Researcher: The target is an antibiotic biosynthesis monooxygenase from the Terrabacteria group, possibly just one domain of it.

Target sequence: MFVHMSIHHPKPGKSEDLIASMHRFGSALEGAAGLREVHTLKDSRTGKLIGLAIWESEEAFRAGVSAARSAVENDPLEDWEEASEGFWLSKV

Starting minibinder: MMRMLRYRFTPDGFRIVFEINGKTYILELRGNRLIFRRADSPDAVEVPTNAPIRALRRLVVKLMDAVVENDEEKVREVLLEIAEEVRRSR

Predicted starting complex, target first:
Amino acid sequence: MFVHMSIHHPKPGKSEDLIASMHRFGSALEGAAGLREVHTLKDSRTGKLIGLAIWESEEAFRAGVSAARSAVENDPLEDWEEASEGFWLSKV
Amino acid sequence: MMRMLRYRFTPDGFRIVFEINGKTYILELRGNRLIFRRADSPDAVEVPTNAPIRALRRLVVKLMDAVVENDEEKVREVLLEIAEEVRRSR
């Protein structure tokens, strides 16, 4: 199991733009071989947004992810978020 | 073989952690300094820069994509683009 996770801190008034971008990323992943789950999540207490993709393997992630990057490559995320961070996680 | 381990972007900088052939590297913008080093070494290449953070962030995103795709030539090309961006801004 391999998990691709991101945490995004939207700018005031920009949450919907950021959510739309994260949805385009997730939609571009749908149907990829070895993708188990993909979700856009909101921390209801803080407003942080979390992108979560669960893969059968890192190899499946590498093979599947480039289409999703293309779907959002021109999105001006720096105009929509204050900060972001990302994690490439293996099960222990 | 290359892979991403972690990224963080903030209003005033970034920190990117990635692995090439089992060795962990850190590329970081802190204040007006771009820092590149191995995680297991105190030695670092530090370069002062006035490059716009927006421009550096875009190049760093390209770098991360190249690492994920395991494209060594592209990683080298983007690292050179980052170095040139820093040089032009001095």
């Amino acid at each position: 199991m391999f998990v691709h996770m991101s945490i995004h801190h939207p700018k005031p008034g920009k949450s919907e733009d950021l959510i739309a971008s994260m949805h385009r990323f997730g939609s571009a992943l749908e149907g990829a071989a070895g993708l188990r789950e993909v979700h856009t999540l909101k921390d209801s207490r803080t407003g942080k947004l979390i992108g979560l993709a669960i893969w059968e393997s890192e190899e499946a992630f590498r093979a599947g992810v480039s289409a999703a990057r293309s779907a959002v490559e021109n999105d001006p995320l720096e105009d929509w978020e204050e900060a972001s961070e990302g994690f490439w996680l293996s099960k222990v | 073989m290359m892979r991403m381990l972690r990224y963080r972007f903030t209003p005033d900088g970034f920190r990117i952690v990635f692995e090439i052939n089992g060795k962990t590297y850190i590329l970081e913008l802190r204040g007006n300094r771009l820092i590149f080093r191995r995680a297991d070494s105190p030695d670092a290449v530090e370069v002062p820069t006035n490059a716009p953070i927006r421009a550096l962030r875009r190049l760093v995103v390209k770098l991360m994509d190249a690492v994920v795709e395991n494209d060594e030539e592209k990683v080298r090309e983007v690292l050179l683009e980052i170095a040139e961006e820093v040089r032009r801004s001095r």

Modeller: All the structures and binding effects here are computed, and would need confirming by experiment.

Researcher: The first step is arginine 6 to tryptophan, in the binder's first strand. The arginine forms a salt bridge with target Glu85 and lies against Phe87. Does the mutation make a better binder?

Modeller: Yes, it is predicted to, and this becomes the current lead. Trp6 hydrogen-bonds to Glu85 and packs against both Glu85 and Phe87. The indole probably suits this spot by offering a polar NH along with a broad, flat face.

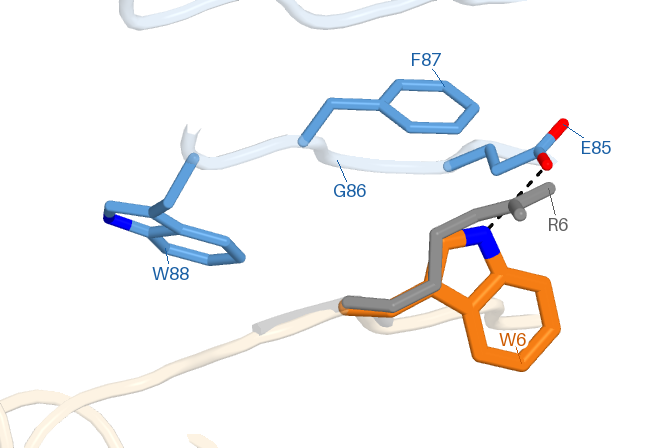
Arginine 6 to tryptophan near target Glu85 and Phe87, with the old side chain gray, the new one orange and target residues blue. Here and below, any dashes link polar atoms that lie close in one sampled model; the text counts only contacts that most of the models share.

Researcher: Binder Phe9, on the same strand, pairs its backbone with target Ser84. How does phenylalanine 9 to tryptophan affect the bound state?

Modeller: The model has it destabilised, so the lead stays. The backbone bond survives, but binder Tyr7 loses its packing on Ser84. The larger ring may crowd its neighbours.

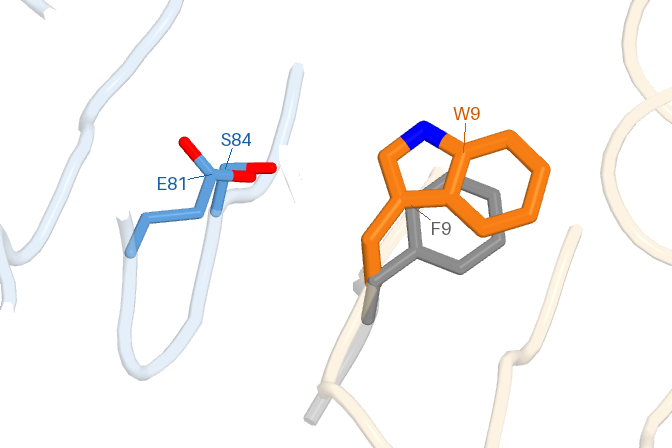
Phenylalanine 9 to tryptophan, with target Glu81 and Ser84.

Researcher: Next come arginine 3 to tryptophan and arginine 8 to glutamine. These strand residues form salt bridges with target Glu58 and Glu85 respectively, though Arg3 also sits near the target's positive Arg62. Does the pair improve or worsen binding?

Modeller: It worsens predicted binding greatly, and is dropped. Trp3 rests on Glu58 and Arg62, Gln8 only grazes Ser84 and Glu85, and binder Trp6 and Tyr7 lose some packing. Losing both salt bridges is a likely cause, but their shares can't be separated.

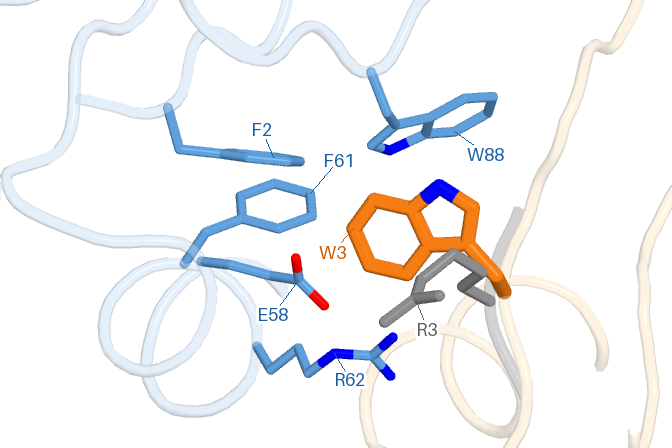
Arginine 3 to tryptophan, with target Glu58, Phe61 and Arg62.

Researcher: Back at the residue pairing with target Ser84, is phenylalanine 9 to leucine harmful or helpful?

Modeller: Neither, apparently: predicted binding is about the same, and the lead keeps Phe9. Leucine holds the backbone bond, and binder Arg58 picks up a salt bridge with target Glu78. The aromatic ring seems dispensable.

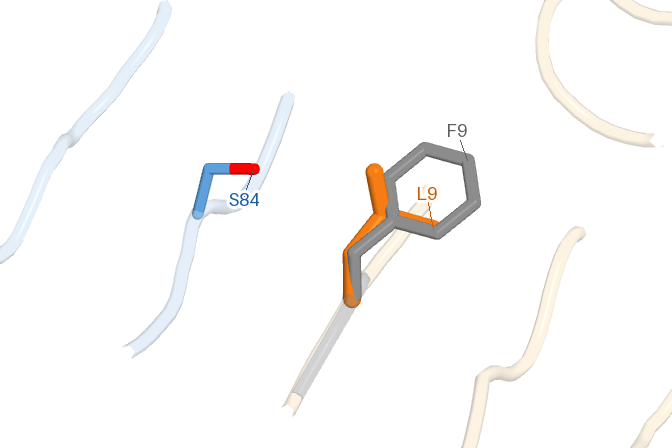
Phenylalanine 9 to leucine, with target Ser84.

Researcher: Binder Met2 hydrogen-bonds through its backbone to target Arg62, and Arg3 pairs with target Glu58. Would methionine 2 to leucine with arginine 3 to methionine change binding?

Modeller: Yes, it is expected to be weaker, so neither is kept. Leu2 retains the backbone bond, while Met3 gives up the salt bridge and only brushes Arg62. Binder Tyr7 also slips off target Ser84. I suspect the missing charge, though this step doesn't isolate it.

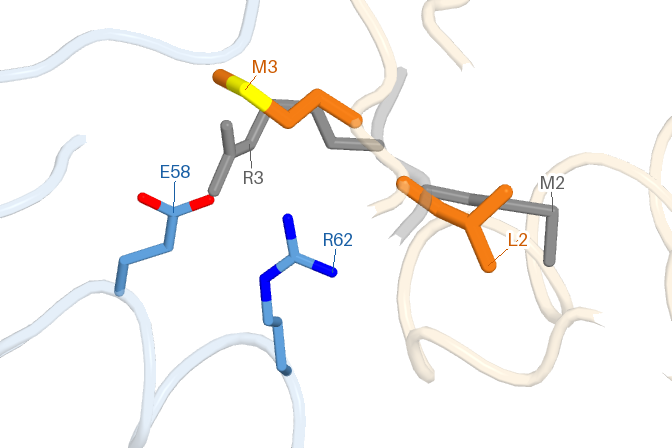
Arginine 3 to methionine and methionine 2 to leucine, with target Glu58 and Arg62.

Researcher: Now take methionine 2 to tryptophan with valine 68 to glutamine. Both old residues bond to target Arg62 through their backbones, and Val68, in the binder's helix, packs against target Phe61. Is this a better binder?

Modeller: No, a worse one by prediction, and the lead stands. Both backbone bonds persist and Gln68 reaches target Trp88 as well as Phe61, but binder Arg8 loses its salt bridge with target Glu85. A polar amide may suit that aromatic patch poorly, although either mutation could be responsible.

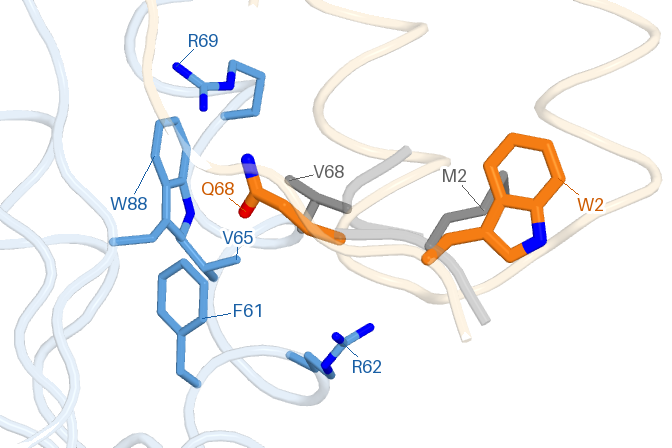
Valine 68 to glutamine and methionine 2 to tryptophan, with target Phe61, Arg62 and Trp88.

Researcher: The next step combines phenylalanine 9 to asparagine with aspartate 65 to glycine. Phe9 has its backbone bond to target Ser84, and Asp65, in the helix, packs and forms a salt bridge with target Arg69. What happens to the bound state?

Modeller: It is stabilised in the prediction, and both mutations enter the current lead. Asn9 keeps the backbone bond, while Gly65 hardly meets Arg69. The contacts don't explain the gain, and neither mutation can be credited alone.

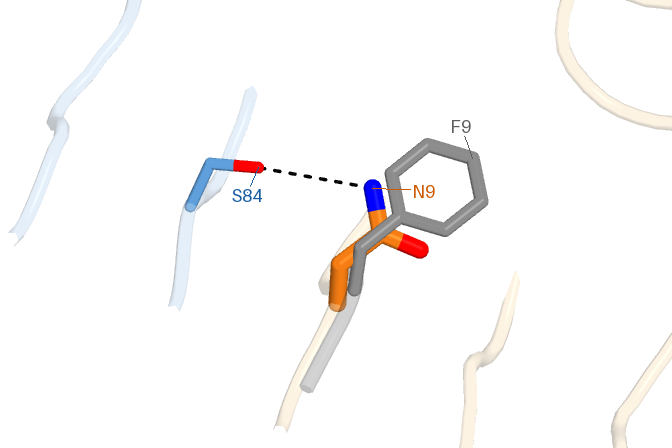
Phenylalanine 9 to asparagine, with target Ser84.

Researcher: Binder Leu5 only skims target Gly86, Phe87 and Trp88, and Lys23, in the third strand, has no lasting target contact. Does leucine 5 to tyrosine with lysine 23 to valine improve or worsen binding?

Modeller: Neither; it looks neutral in the model and isn't adopted. Tyr5 makes a backbone hydrogen bond with Trp88, and Val23 stays clear of the target. That bond needs no particular side chain, so the ring may add little.

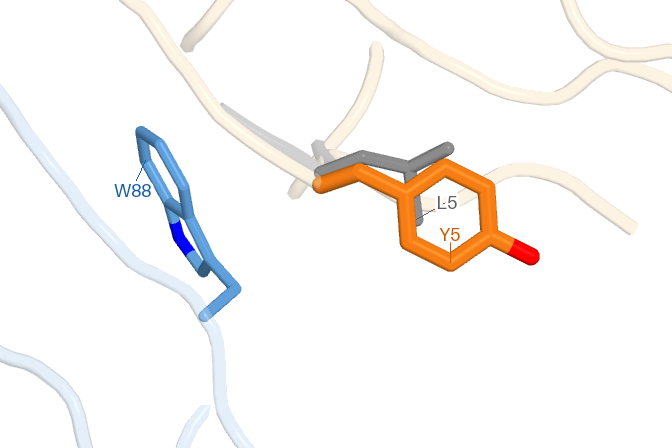
Leucine 5 to tyrosine, with target Trp88.

Researcher: Binder Gly65 has just that faint contact with target Arg69. Is glycine 65 to tyrosine harmful or helpful?

Modeller: Apparently neither, as computed, so glycine stays. Tyr65 lies against target Val65 and Arg69, and binder Glu69 gains a hydrogen bond to target Ser66. There seems to be room for a ring here, but little reward for it.

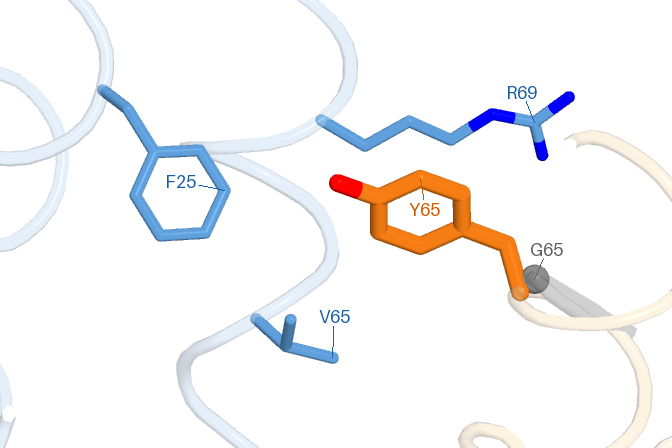
Glycine 65 to tyrosine, with target Phe25, Val65 and Arg69.

Researcher: Binder Pro11, in the loop after the first strand, lightly touches target Glu82. Would proline 11 to isoleucine alter binding?

Modeller: No, predicted binding is essentially the same, and proline remains. Ile11 forms a backbone hydrogen bond with Glu82, plausibly because it has the amide hydrogen that proline lacks. Greater loop flexibility might offset that gain.

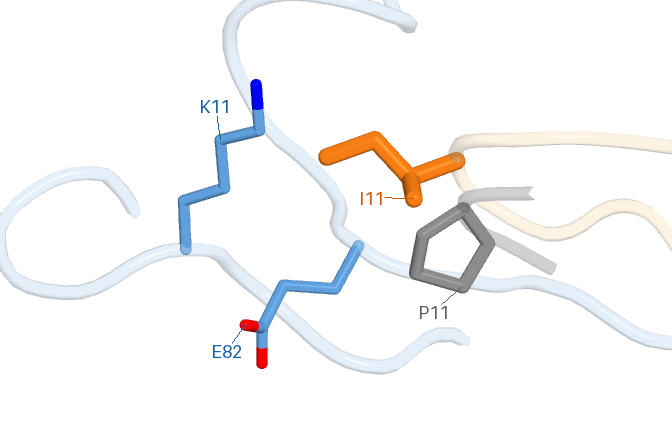
Proline 11 to isoleucine, with target Lys11 and Glu82.

Researcher: In the binder's helix, Arg57 packs against target Glu78 and Glu69 grazes target Ser66. Does arginine 57 to glutamine with glutamate 69 to asparagine make a better binder?

Modeller: No, the prediction is worse, and both are discarded. Gln57 has no steady hold on the target, while Asn69 hydrogen-bonds to target Arg69. Removing a positive charge beside Glu78 could be the cost, but so could removing a negative one near Arg69.

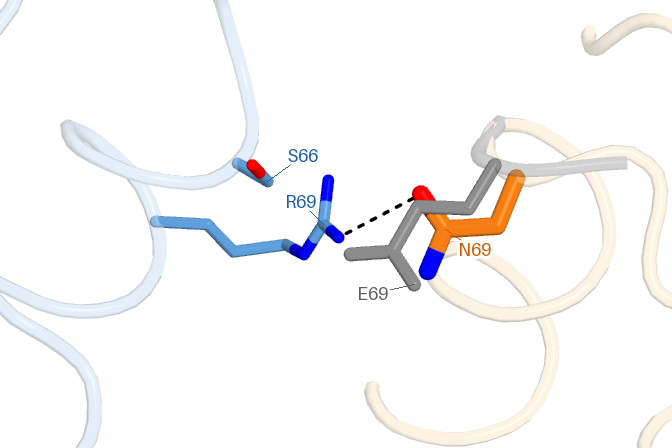
Glutamate 69 to asparagine, with target Ser66 and Arg69.

Researcher: Return to binder Arg3, paired with target Glu58 and close to target Arg62. How would you characterise the impact of arginine 3 to glutamate on the bound state?

Modeller: It is strongly destabilised in the model, so arginine stays. The salt bridge gives way to two negative charges side by side. This mutation comes alone, and together with the earlier replacements it suggests that complementing Glu58 matters more than avoiding Arg62.

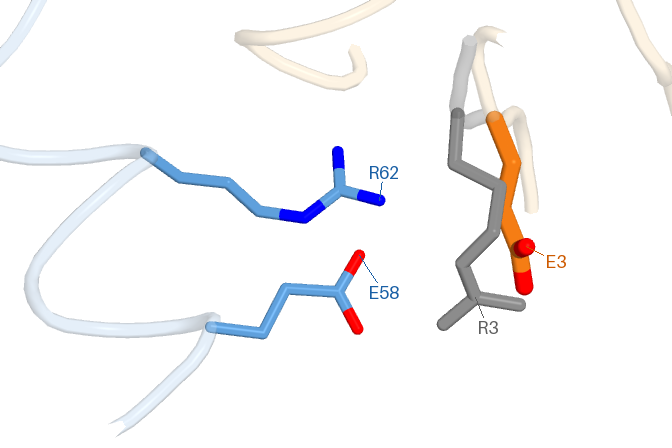
Arginine 3 to glutamate, with target Glu58 and Arg62.

Researcher: At the loop residue that brushes target Glu82, does proline 11 to serine improve or worsen binding?

Modeller: Neither; the computed effect is about neutral, and the lead is unchanged. Ser11 makes the same backbone bond with Glu82 as isoleucine does. With polar and hydrophobic replacements faring alike, this position appears tolerant.

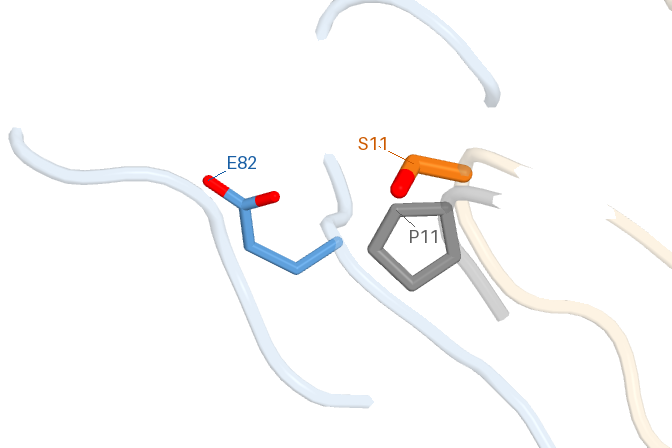
Proline 11 to serine, with target Glu82.

Researcher: Binder Trp6 hydrogen-bonds to target Glu85 and packs on it and Phe87, while binder Glu69 just reaches target Ser66. Is tryptophan 6 to methionine with glutamate 69 to leucine harmful or helpful?

Modeller: Harmful, the prediction suggests, so neither carries forward. Met6 keeps only the Phe87 packing, and Leu69 skims target Arg62 and Ser66. Binder Leu5 gains a backbone bond with target Trp88. The decline fits the idea that the indole serves both Glu85 and Phe87, though Leu69 may contribute.

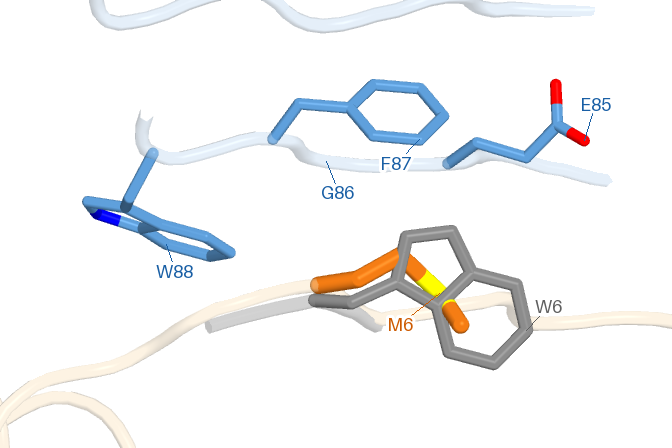
Tryptophan 6 to methionine, with target Glu85 and Phe87.

Researcher: Binder Asn70, in the loop after the helix, makes only slight contact with target Arg62. Would asparagine 70 to isoleucine change binding?

Modeller: Yes, it is predicted to be far weaker, and is set aside. The variant's position on the target is too uncertain to describe new contacts. Asparagine can adopt backbone shapes at helix ends that isoleucine resists, but that explanation is a guess.

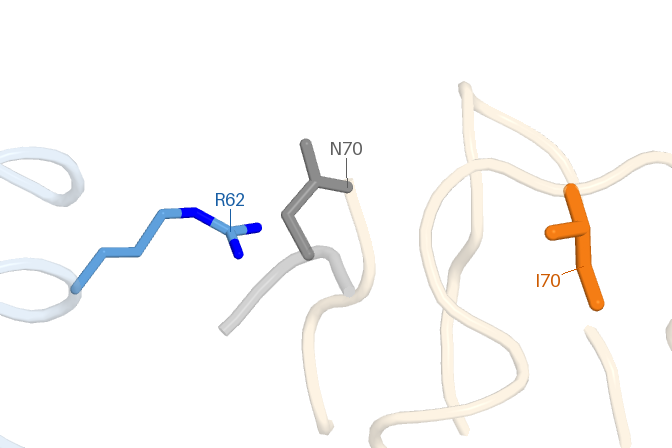
Asparagine 70 to isoleucine, with the variant laid onto the earlier design's pose beside target Arg62.

Researcher: Met64, in the binder's helix, has no consistent contact with the target. Does methionine 64 to phenylalanine give a better binder?

Modeller: No, a worse one in the model, so methionine is retained. Phe64 finds no consistent contact either, leaving the loss unexplained. A rigid ring might disturb the binder's own packing.

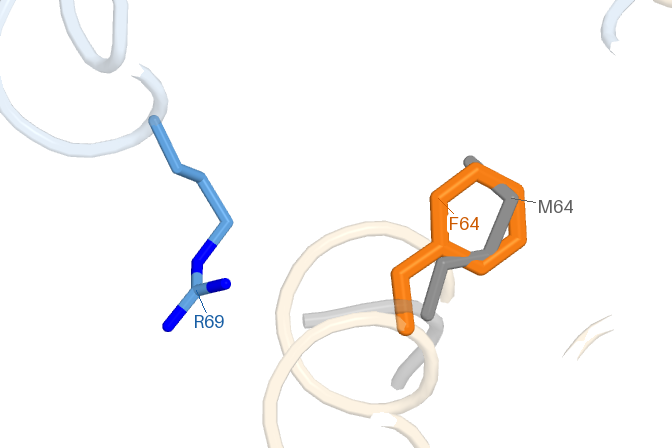
Methionine 64 to phenylalanine, with target Arg69.

Researcher: Binder Met4, in the first strand, rests against target Trp88. What does methionine 4 to tryptophan do to the bound state?

Modeller: It is predicted to be greatly destabilised, and the lead holds. Trp4 still meets Trp88, now joined by binder Met64. However, binder Val68 shifts its packing from target Phe61 to Arg62, and binder Tyr7 loses target Ser84. The bulky ring probably forces a poorer fit around Trp88.

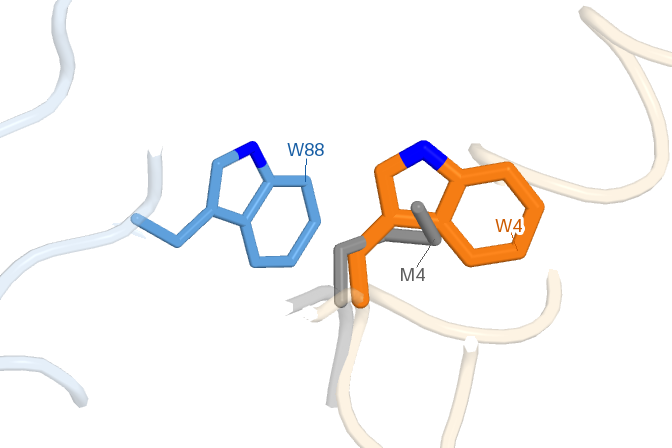
Methionine 4 to tryptophan, with target Trp88.

Researcher: Binder Tyr7 lies across target Ser84, Glu85, Gly86 and Trp88, and pairs its backbone with Gly86. Does tyrosine 7 to serine improve or worsen binding?

Modeller: It improves predicted binding, and becomes the current lead. Ser7 keeps the backbone pairing and the Trp88 contact, and adds a hydrogen bond from its side chain to the Gly86 backbone. Binder Met64 now packs against Trp88 too. The small residue may let strand and helix settle closer.

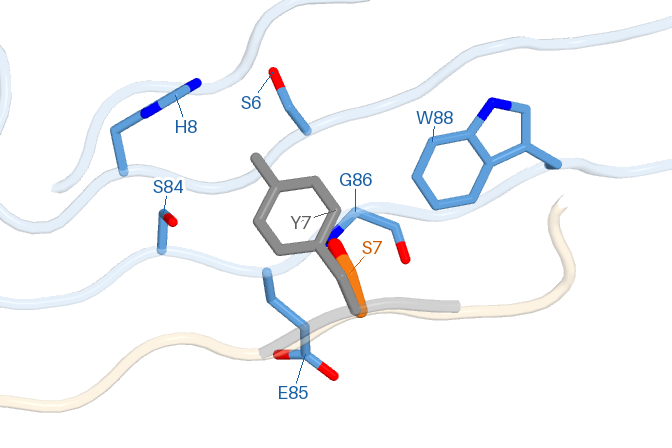
Tyrosine 7 to serine, with target Ser84, Glu85, Gly86 and Trp88.

Researcher: Binder Met2 still has its backbone bond to target Arg62. Is methionine 2 to aspartate harmful or helpful?

Modeller: Very harmful, according to the prediction, so Met2 stays. Asp2 has no stable target contact, and Arg62 instead engages binder Val67 and Val68. Binder Arg8 regains its salt bridge with target Glu85, but Trp6 loses that residue and Arg57 leaves target Glu78. Leucine and tryptophan both keep the backbone bond here, so a short, charged side chain may unseat the strand's start.

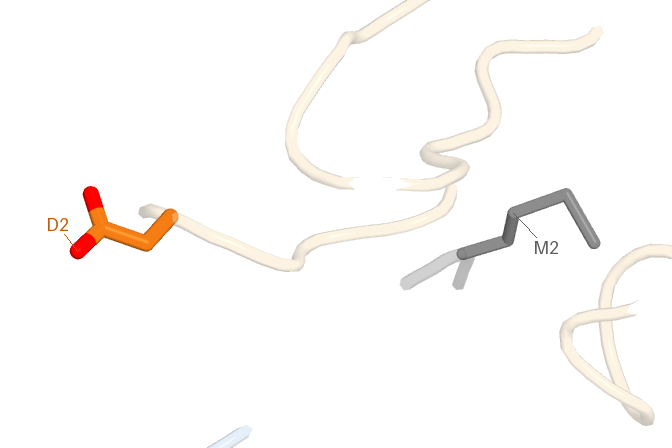
Methionine 2 to aspartate, with the old binder laid onto the new pose and no target residue close enough to draw.

Researcher: Which design is best overall?

Modeller: The current lead, which carries arginine 6 to tryptophan, tyrosine 7 to serine, phenylalanine 9 to asparagine and aspartate 65 to glycine. It is predicted to bind far better than the starting design, with a confidently modelled interface.

Final sequence: MMRMLWSRNTPDGFRIVFEINGKTYILELRGNRLIFRRADSPDAVEVPTNAPIRALRRLVVKLMGAVVENDEEKVREVLLEIAEEVRRSR

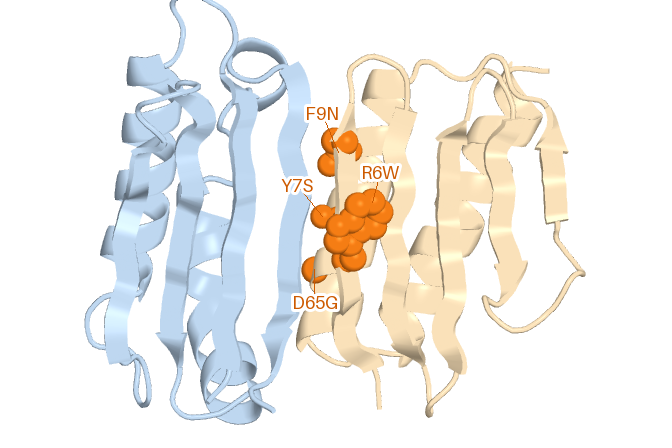
The whole final complex, with the target pale blue, the binder pale orange and side chains that differ from the start as orange spheres.

Researcher: What does this target want from a binder?

Modeller: The predictions favor a strand paired with the target's own, through binder positions 7 and 9 at target Gly86 and Ser84. Position 7 does well with a small hydroxyl side chain, and position 9 accepts leucine or asparagine. Position 6 favors tryptophan, for hydrogen bonding to target Glu85 and packing on Phe87. Flexible methionines at binder positions 4 and 64 meet target Trp88, while binder Val68 covers target Phe61. The backbones of binder Met2 and Val68 hold target Arg62.

Around that core, the predictions favor complementary charges, most clearly binder Arg3 against target Glu58. Binder Arg54 also pairs with target Glu78 and Asp79, binder Arg57 with Glu78, and binder Glu69 with target Arg69, though none of these is tested alone. Binder positions 11 and 65 look permissive.

The things to avoid, by prediction, are acidic residues at binder positions 2 and 3, tryptophan at 4 or 9, phenylalanine at 64 and isoleucine at 70. Extra contacts alone are a poor guide here, since several mutations add them with no computed gain in binding.